Side-chain swaps in an antibody against a bacterial plasmid stabilization system protein

Target sequence: MGERRVRWTETARRDLDAIVNSIAEDSVENALAVLERLRERAESLQVAAGRGRVVPELRGLDVLQYREVIEQPWRIVYRIEADHVLVMAVRDGRRELRSLLLERLVRS

Starting antibody Fv: VH: QVQLQESGPGLVKPSQTLSLTCTVSGYSITGYYAWNWIRQHPGKGLEWIGYILYNGSTNYNPSLKSRVTISRDTSKNQFSLKLSSVTAADTAVYYCARLGGSDGYWGQGTLVTVSS VL: DVVMTQSPLSLPVTLGQPASISCRSSQSVVDSNGNSLLEWFQQRPGQSPRLLIYGGSNRASGVPDRFSGSGSGTDFTLKISRVEAEDVGVYYCYQSRGRTRTFGQGTKLEIK

Predicted structure:
């Protein structure tokens, strides 16, 4: 029952910025509200971080260290570290993600 | 409680750069809001100048865009306005504001006079 | 650019009587979720503006219930059910749809 601080990779922060840029053509305020929801969902991982499922696209490749939780339609991809939770990506769950996640996680 | 306060010179000479700073207390400027500059010419209405977002992204009034820079210093919890090549037409009360949603926070405003 | 047009620009009112201010936008200020990105501000003489109404119709905290907002799309109205002396000032509508922001010209409310 430990608590872990939630941290964000630079690429995950850029995912958030892309989400803002996409929505802001319609409403900057709505974009910022979406960010707050995503932040709250990710912060909930401070407790019971193991509750997210292993990312299915990566599980099929025997890559088991990445998990996800959902804030519809967004998938928050993270890894559990010894003393923190590291958010690796935030992606639209309606889009094909295997190639992107492999490129991002292999390259980094 | 969130408070915003403008500071900077009240008198600027023509062709120089107007520079103002908004100091924010009670909330981090890295929170998910837009941080605005707005001005009001003597006896006239309000004119939006631009905003800076939580991540440093900016957007400006197209009529002023070529002369405006909004920046921030997150370590001091401040955001700033620079308006270049000023003329007497830039004389106004300048406000900083956090707008949007159910809240509206405005500074008290600072008069900037452009005069030789 | 979205142009916000207020009517009337000058509004003399007898104390205790209702007042109504119209605001029209050149484009819809409703976002794709159906939210009106329309606010009303009050500026009393010598003061900074203050938020009265957000989302087209929601009163901000501390705003008396004699103030109400209505409308949608491009056509919005601010109403004051019974004008009081403290209501003197200039009222602005403001839109925040998209990346730019626009104020109306302002409506100056005065007591006759």
């Amino acid at each position: 029952m430990g608590e872990r601080r939630v941290r964000w990779t630079e690429t995950a922060r850029r995912d958030l910025d892309a989400i803002v840029n996409s929505i802001a053509e319609d409403s900057v305020e709505n974009a910022l509200a979406v960010l707050e929801r995503l932040r709250e969902r990710a912060e909930s991982l401070q407790v019971a971080a193991g509750r997210g499922r292993v990312v299915p696209e990566l599980r099929g490749l025997d890559v088991l260290q990445y998990r996800e939780v959902i804030e519809q339609p967004w998938r928050i991809v993270y890894r559990i570290e010894a003393d923190h939770v590291l958010v690796m990506a935030v992606r639209d769950g309606r889009r094909e993600l295997r190639s992107l996640l492999l490129e991002r996680l292999v390259r980094s | 409680q969130v408070q915003l306060q403008e500071s900077g010179p009240g008198l600027v000479k023509p062709s120089q750069t107007l520079s103002l700073t908004c100091t924010v207390s009670g909330y981090s400027i890295t929170g998910y809001y837009a941080w605005n500059w707005i001005r009001q010419h003597p006896g006239k209405g309000l004119e939006w100048i631009g905003y800076i977002l939580y991540n440093g992204s900016t957007n400006y009034n197209p009529s002023l865009k070529s002369r405006v820079t909004i920046s921030r210093d997150t370590s001091k919890n401040q955001f700033s306005l620079k308006l270049s090549s000023v003329t007497a037409a830039d004389t106004a009360v300048y406000y900083c504001a956090r707008l949007g949603g159910s809240d509206g926070y405005w500074g008290q405003g600072t008069l900037v006079t452009v005069s030789s | 650019d979205v142009v916000m047009t207020q009517s009337p620009l000058s509004l003399p009112v007898t104390l205790g009587q209702p007042a109504s201010i119209s605001c029209r936008s050149s484009q819809s200020v409703v976002d794709s979720n159906g939210n009106s990105l329309l606010e009303w501000f009050q500026q009393r003489p010598g003061q900074s503006p203050r938020l009265l109404i957000y989302g087209g119709s929601n009163r901000a905290s501390g705003v008396p219930d004699r103030f109400s907002g209505s409308g949608s799309g491009t056509d919005f109205t601010l109403k004051i059910s019974r004008v009081e002396a403290e209501d003197v000032g200039v009222y602005y509508c403001y839109q925040s749809r998209g990346r730019t922001r626009t104020f109306g010209q302002g409506t100056k409310l005065e007591i006759k």

The site was a mostly helical stretch of the target. It offered hydrophobic side chains (Val20, Val28, Leu32, Leu35) among many acidic ones (Asp17, Glu25, Asp26, Glu29, Glu36), with Arg39 at one end.

Binder residues carry H: or L: for the heavy or light chain, target residues have no prefix, and numbering is sequential along each chain. Each variant was built on the best design so far, called the parent. All structures and binding effects here were computed, not measured.

Variant 1. H:Tyr32Val and L:Leu37Tyr replaced a ring lying against Leu32, Leu35, Glu36 and Arg39, and a leucine touching Ser27. The pair was predicted to hurt binding badly. No reliable complex emerged, but valine was probably too short to cover the tyrosine's patch.

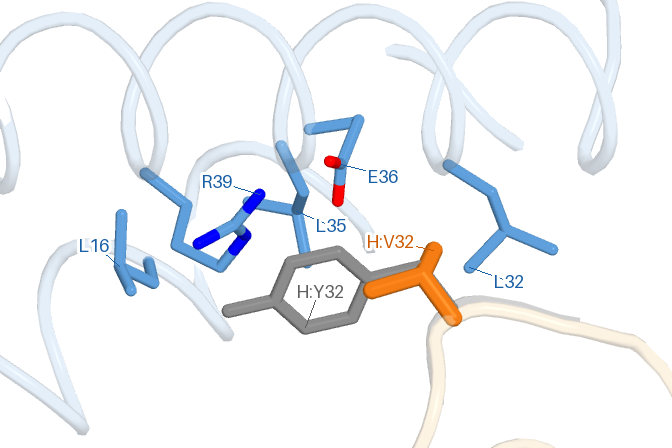
H:Tyr32Val overlaid on the parent's pose, with the old side chain gray, the new one orange, and target residues including Leu32, Leu35 and Glu36 blue. The close-ups each come from a single predicted structure, whose polar contacts are dashed; only those that persist from model to model count as bonds in the text.

Variant 2. H:Gly100Tyr and L:Gly98Met replaced glycines, the first grazing Glu29, the second hydrogen-bonded backbone to backbone with Asp26. Modelling suggested far poorer binding. The pose was uncertain; either site may have lacked room for a large side chain.

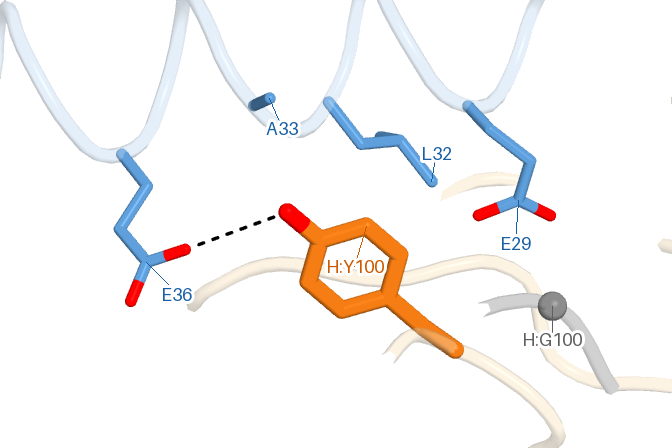
H:Gly100Tyr beside Glu29, Leu32, Ala33 and Glu36.

Variant 3. H:Tyr33Phe and H:Tyr51Arg changed rings that brushed Leu32 and rested on Val28, respectively. The mutant was expected to bind much less avidly than the parent. It could not be placed confidently, perhaps because charged arginine suited the hydrophobic Val28 poorly.

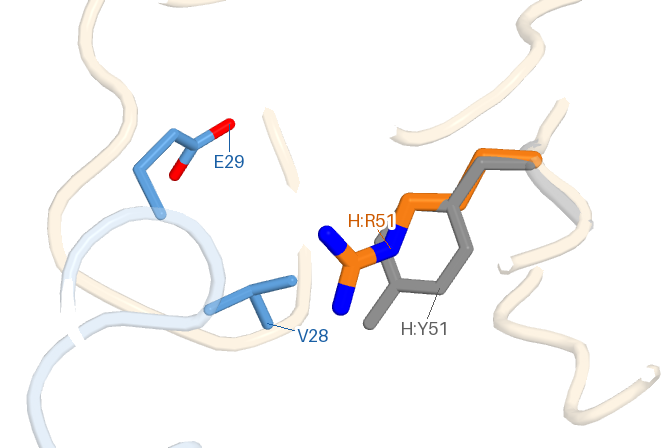
H:Tyr51Arg overlaid on the parent's pose, near Val28 and Glu29.

Variant 4. L:Arg97Tyr and L:Arg99Tyr removed arginines salt-bridged to Asp26 and Glu25, respectively. These swaps made predicted binding weaker. L:Tyr97 hydrogen-bonded to Asp26 and L:Tyr99 leaned on Glu25, but neutral rings apparently could not replace the charge pairing.

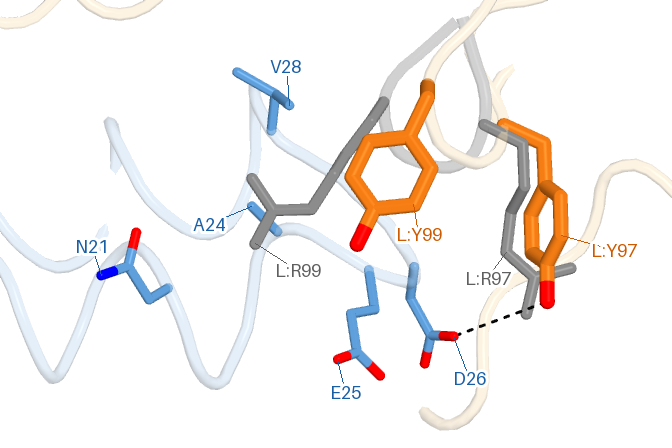
L:Arg97Tyr and L:Arg99Tyr beside Asn21, Glu25 and Asp26.

Variant 5. H:Leu53Arg and L:Arg97Tyr replaced a leucine against Val28 and the arginine paired with Asp26. Computed affinity fell sharply. No dependable pose was found, though adding charge at a hydrophobic contact while removing a salt bridge was plausibly costly.

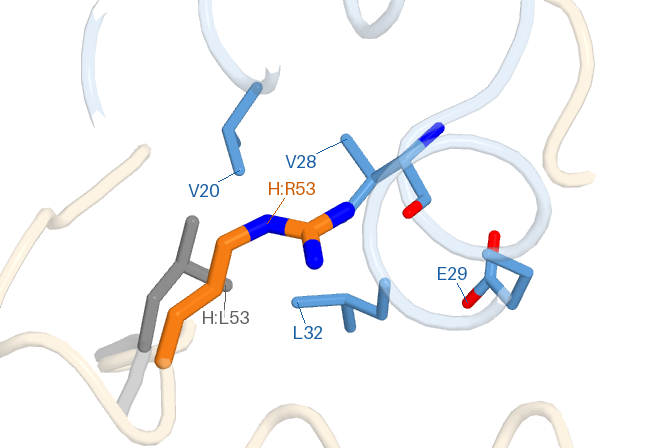
H:Leu53Arg overlaid on the parent's pose, near Val20, Val28 and Leu32.

Variant 6. H:Tyr33Gly and L:Asp31Thr removed a ring skimming Leu32 and a negative charge close to Asp26. The modelled grip was far looser. The pose was unresolved; losing the ring's support for its loop may have outweighed any relief of repulsion.

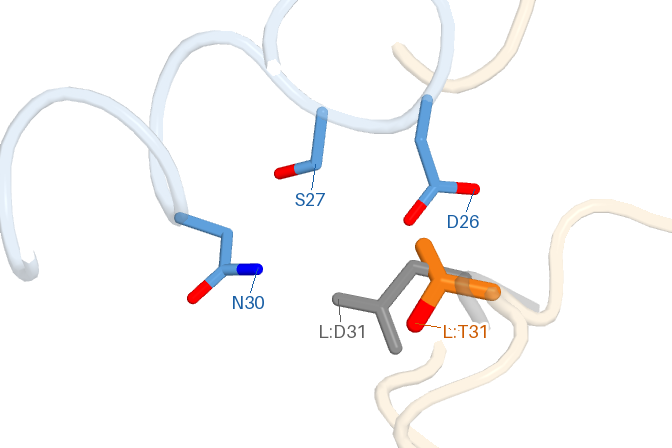
L:Asp31Thr overlaid on the parent's pose, near Asp26, Ser27 and Asn30.

Variant 7. H:Tyr54Phe came with L:Gly98Lys. The tyrosine had hydrogen-bonded to Asp17 and covered Val20, Leu32 and Leu35, while the glycine held Asp26's backbone. Predicted binding suffered greatly. Without a trustworthy pose, both the lost hydroxyl and the lost glycine remained possible causes.

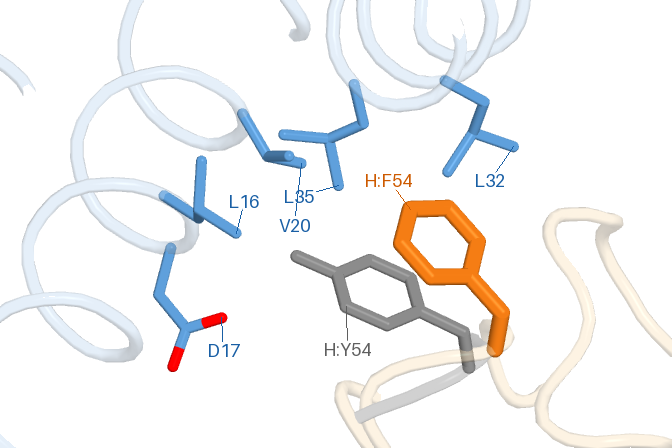
H:Tyr54Phe overlaid on the parent's pose, near Asp17, Val20, Leu32 and Leu35.

Variant 8. H:Tyr32Val and H:Tyr54Lys replaced the rings that shared Leu32 and Leu35. The calculation pointed to much poorer binding. It gave no settled pose, probably because this hydrophobic patch had lost its aromatic cover.

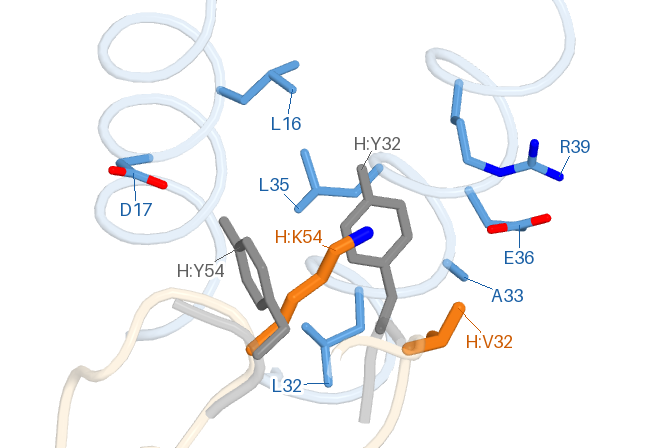
H:Tyr32Val and H:Tyr54Lys overlaid on the parent's pose, near Asp17, Leu32 and Leu35.

Variant 9. H:Tyr51His and H:Leu99Gly shrank a ring against Val28 and a leucine just reaching Glu29. This mutant was predicted to bind far less avidly. Its placement was unreliable, but the smaller residues may have left the binding loops poorly supported.

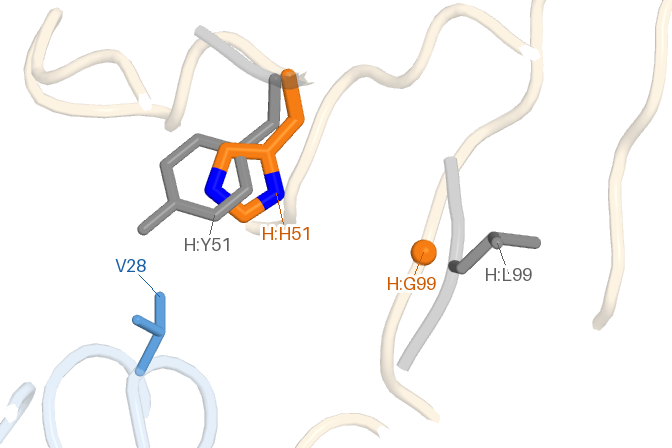
H:Tyr51His and H:Leu99Gly overlaid on the parent's pose, near Val28.

Variant 10. H:Ala34Leu and L:Ser36Asn changed an alanine that scarcely reached Leu32 and a serine with no lasting target contact. Adding them made modelled binding tighter, and this variant became the parent. H:Leu34 nestled against Val28 and Glu29, while L:Asn36 stayed unengaged. H:Tyr32 gained a hydrogen bond to Arg39, whereas those from H:Asn55 to Asp17 and L:Arg97 to Asp26's backbone disappeared. Leucine plausibly filled a gap, although neither swap was tested alone.

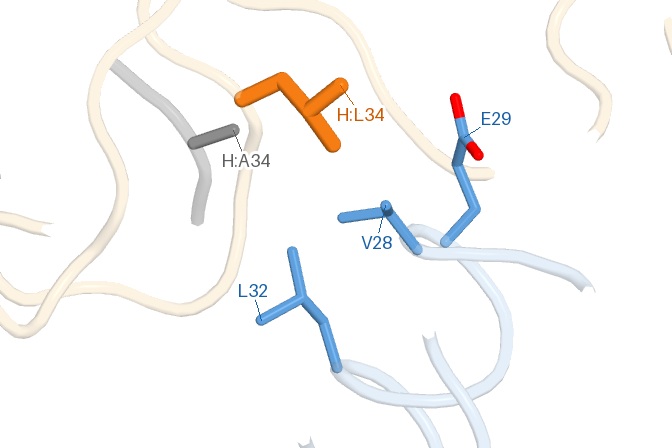
H:Ala34Leu beside Val28, Glu29 and Leu32.

Variant 11. H:Tyr32Phe and L:Gly98Lys altered the tyrosine now bonded to Arg39 and the glycine bonded to Asp26. Predicted affinity dropped steeply. H:Phe32 still touched Leu35, Glu36 and Arg39 but lost the hydrogen bond and Leu32. L:Lys98 made no stable contact, and L:Leu37 left Ser27. Positive charge near Asp26 seemed no substitute for a backbone fit.

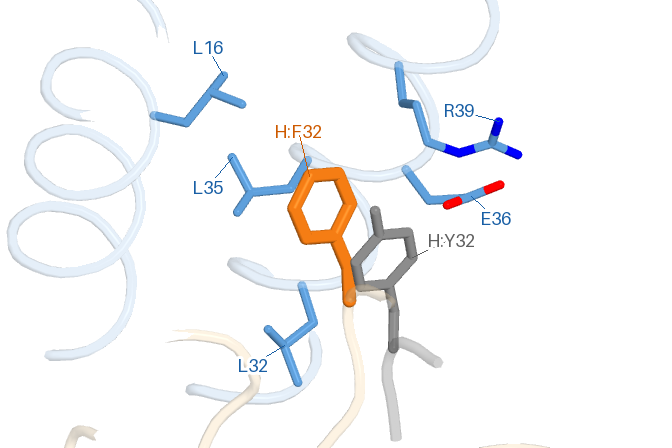
H:Tyr32Phe beside Leu32, Leu35, Glu36 and Arg39.

Variant 12. L:Ser32Arg and L:Leu37Arg replaced a serine hydrogen-bonded to Asp26 and the leucine against Ser27. The computed grip was tighter than before, so both were carried forward. L:Arg32 lay against Asp26, keeping the backbone bond but losing the side-chain one. L:Arg37 and L:Asp31 gained hydrogen bonds to Asn30, as did L:Arg99 to Asn21, while H:Tyr32 slipped off Leu32. New polar contacts and added positive charge probably suited this acidic region.

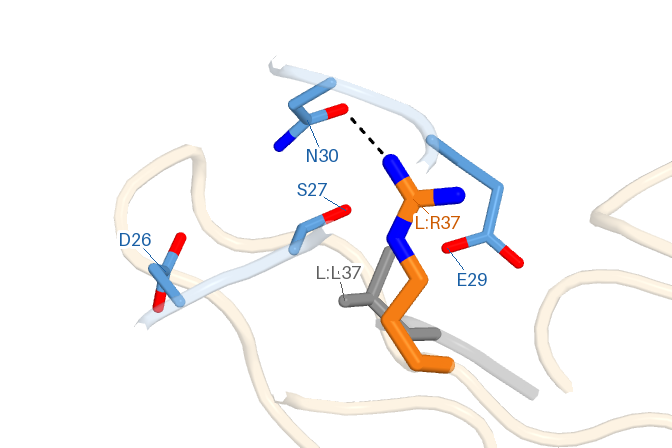
L:Leu37Arg beside Asp26, Ser27, Glu29 and Asn30.

Variant 13. H:Tyr32Lys replaced the ring over Leu35, Glu36 and Arg39, and L:Arg32Ser reversed the swap beside Asp26. Together they were predicted to help binding, giving a new parent. H:Lys32 touched Leu32 and formed a salt bridge with Glu36, L:Ser32 regained its side-chain bond to Asp26, and H:Thr30's backbone bonded to Arg39. Lysine, unlike valine, offered a long hydrocarbon stem with a charged tip, but either swap could have driven the gain.

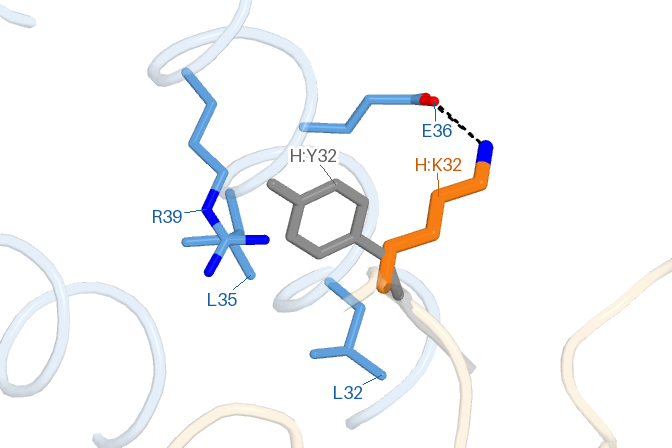
H:Tyr32Lys beside Leu32, Leu35, Glu36 and Arg39.

Variant 14. H:Tyr54Val and L:Ser32Gly trimmed side chains hydrogen-bonded to Asp17 and Asp26, respectively. Modelling indicated far poorer binding. H:Val54 lost Asp17 and Val20 and only grazed Leu32, Leu35 and Arg39. L:Gly32 kept just the backbone bond, and H:Thr30 released Arg39. Hydrophobic character without tyrosine's reach appeared insufficient, though the lost serine may also have mattered.

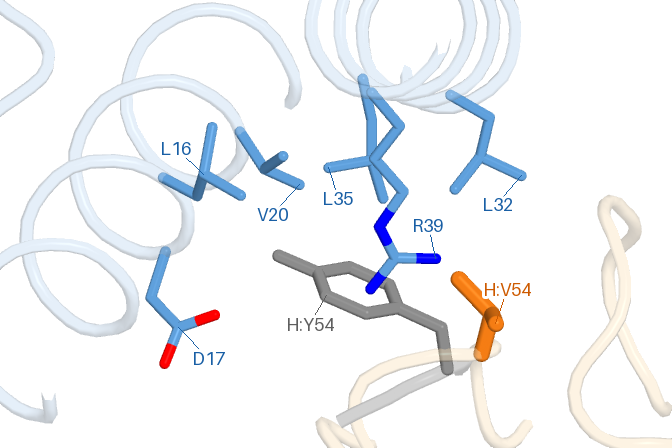
H:Tyr54Val beside Asp17, Val20, Leu32 and Leu35.

Variant 15. H:Asn55Asp and L:Ser32Thr changed hydrogen-bond partners of Asp17 and Asp26, respectively. The mutant was expected to bind less avidly than the parent. L:Thr32 preserved serine's bonds and pressed against Asp26, whereas H:Asp55 lost its bond and set a negative charge beside Asp17. Repulsion seemed the likelier cause.

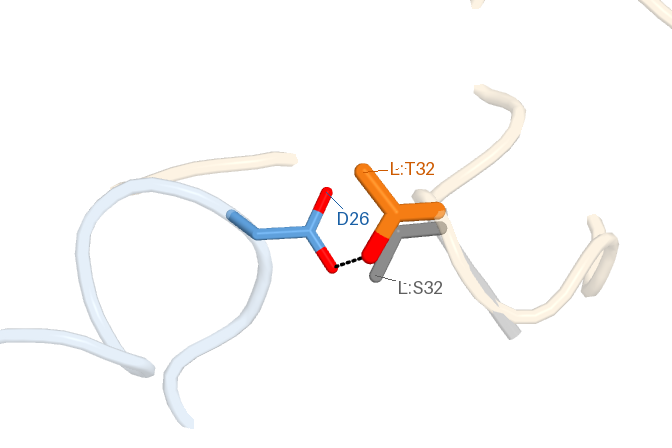
L:Ser32Thr beside Asp26.

Variant 16. H:Lys32Tyr and L:Gly98Gln replaced the lysine paired with Glu36 and the glycine holding Asp26's backbone. These swaps made predicted binding much weaker. Tyrosine returned to its old patch without the salt bridge, and L:Gln98 found no steady partner. Hydrogen bonds from H:Thr30 to Arg39 and L:Arg99 to Asn21 also vanished. Earlier parents had tolerated this tyrosine, so a disturbed light-chain loop probably contributed.

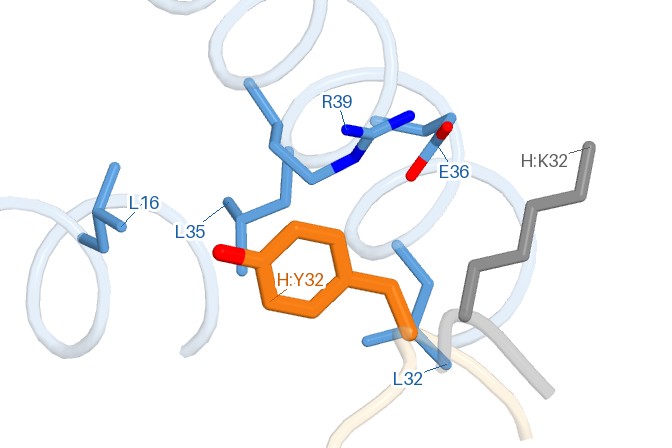
H:Lys32Tyr beside Leu32, Leu35, Glu36 and Arg39.

Variant 17. L:Gly98Lys and L:Arg99Phe changed the same glycine and the arginine engaging Asn21, Ala24 and Glu25. Computed affinity decreased. L:Lys98 lost the Asp26 bond, while L:Phe99 lay against Ala24, Glu25 and Val28 without arginine's hydrogen bonds or salt bridge. The ring's contacts may have partly offset those losses.

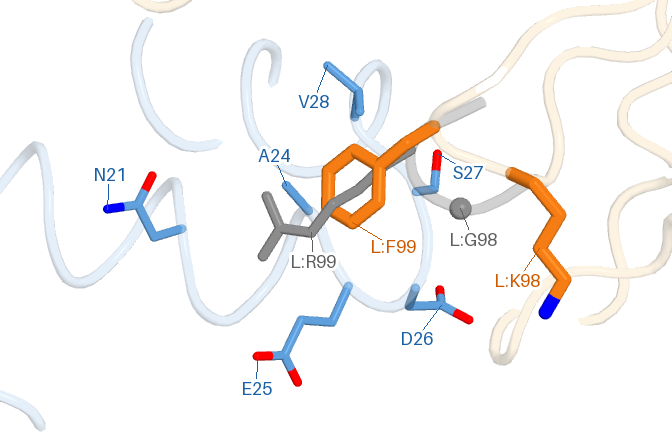
L:Gly98Lys and L:Arg99Phe beside Asn21, Ala24, Glu25, Asp26 and Val28.

The best design overall was variant 13, predicted to bind far better than the start. It carried H:Tyr32Lys, H:Ala34Leu, L:Ser36Asn and L:Leu37Arg.

Final sequence: VH: QVQLQESGPGLVKPSQTLSLTCTVSGYSITGKYLWNWIRQHPGKGLEWIGYILYNGSTNYNPSLKSRVTISRDTSKNQFSLKLSSVTAADTAVYYCARLGGSDGYWGQGTLVTVSS VL: DVVMTQSPLSLPVTLGQPASISCRSSQSVVDSNGNNRLEWFQQRPGQSPRLLIYGGSNRASGVPDRFSGSGSGTDFTLKISRVEAEDVGVYYCYQSRGRTRTFGQGTKLEIK

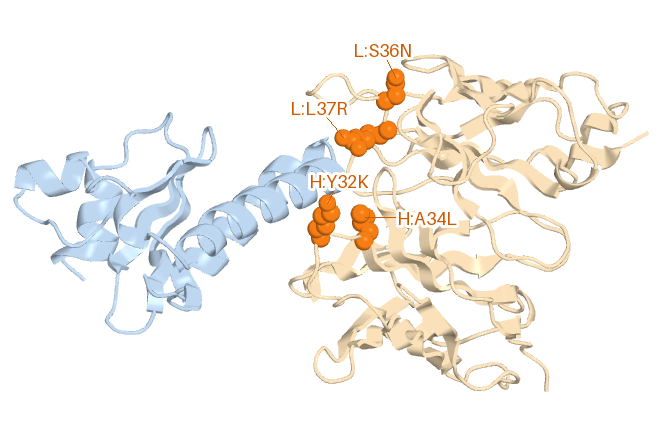
The whole final complex, with the target pale blue, the binder pale orange, and side chains differing from the start as orange spheres.

The predictions favored a heavy chain that covered the hydrophobic patch and bonded to its acidic rim. That meant leucines at H:34 and H:53 against Val28, tyrosine at H:54 spanning Val20, Leu32, Leu35 and Asp17, neutral asparagine at H:55 for Asp17, and lysine at H:32 for Glu36.

From the light chain they favored polar and positive groups: arginines at L:97, L:99 and L:101 facing Asp26, Glu25 and Glu29, arginine at L:37 reaching Ser27 and Asn30, and a small hydroxyl side chain at L:32. Glycine at L:98 supplied a backbone bond to Asp26 that no replacement was seen to keep.

They disfavored any side chain tried at L:98, an acid beside Asp17, arginine against Val28, aromatic rings in place of salt bridges, and smaller replacements for the heavy-chain tyrosines that offered no new bond in return. Because swaps came in pairs, each single-position preference remained an inference.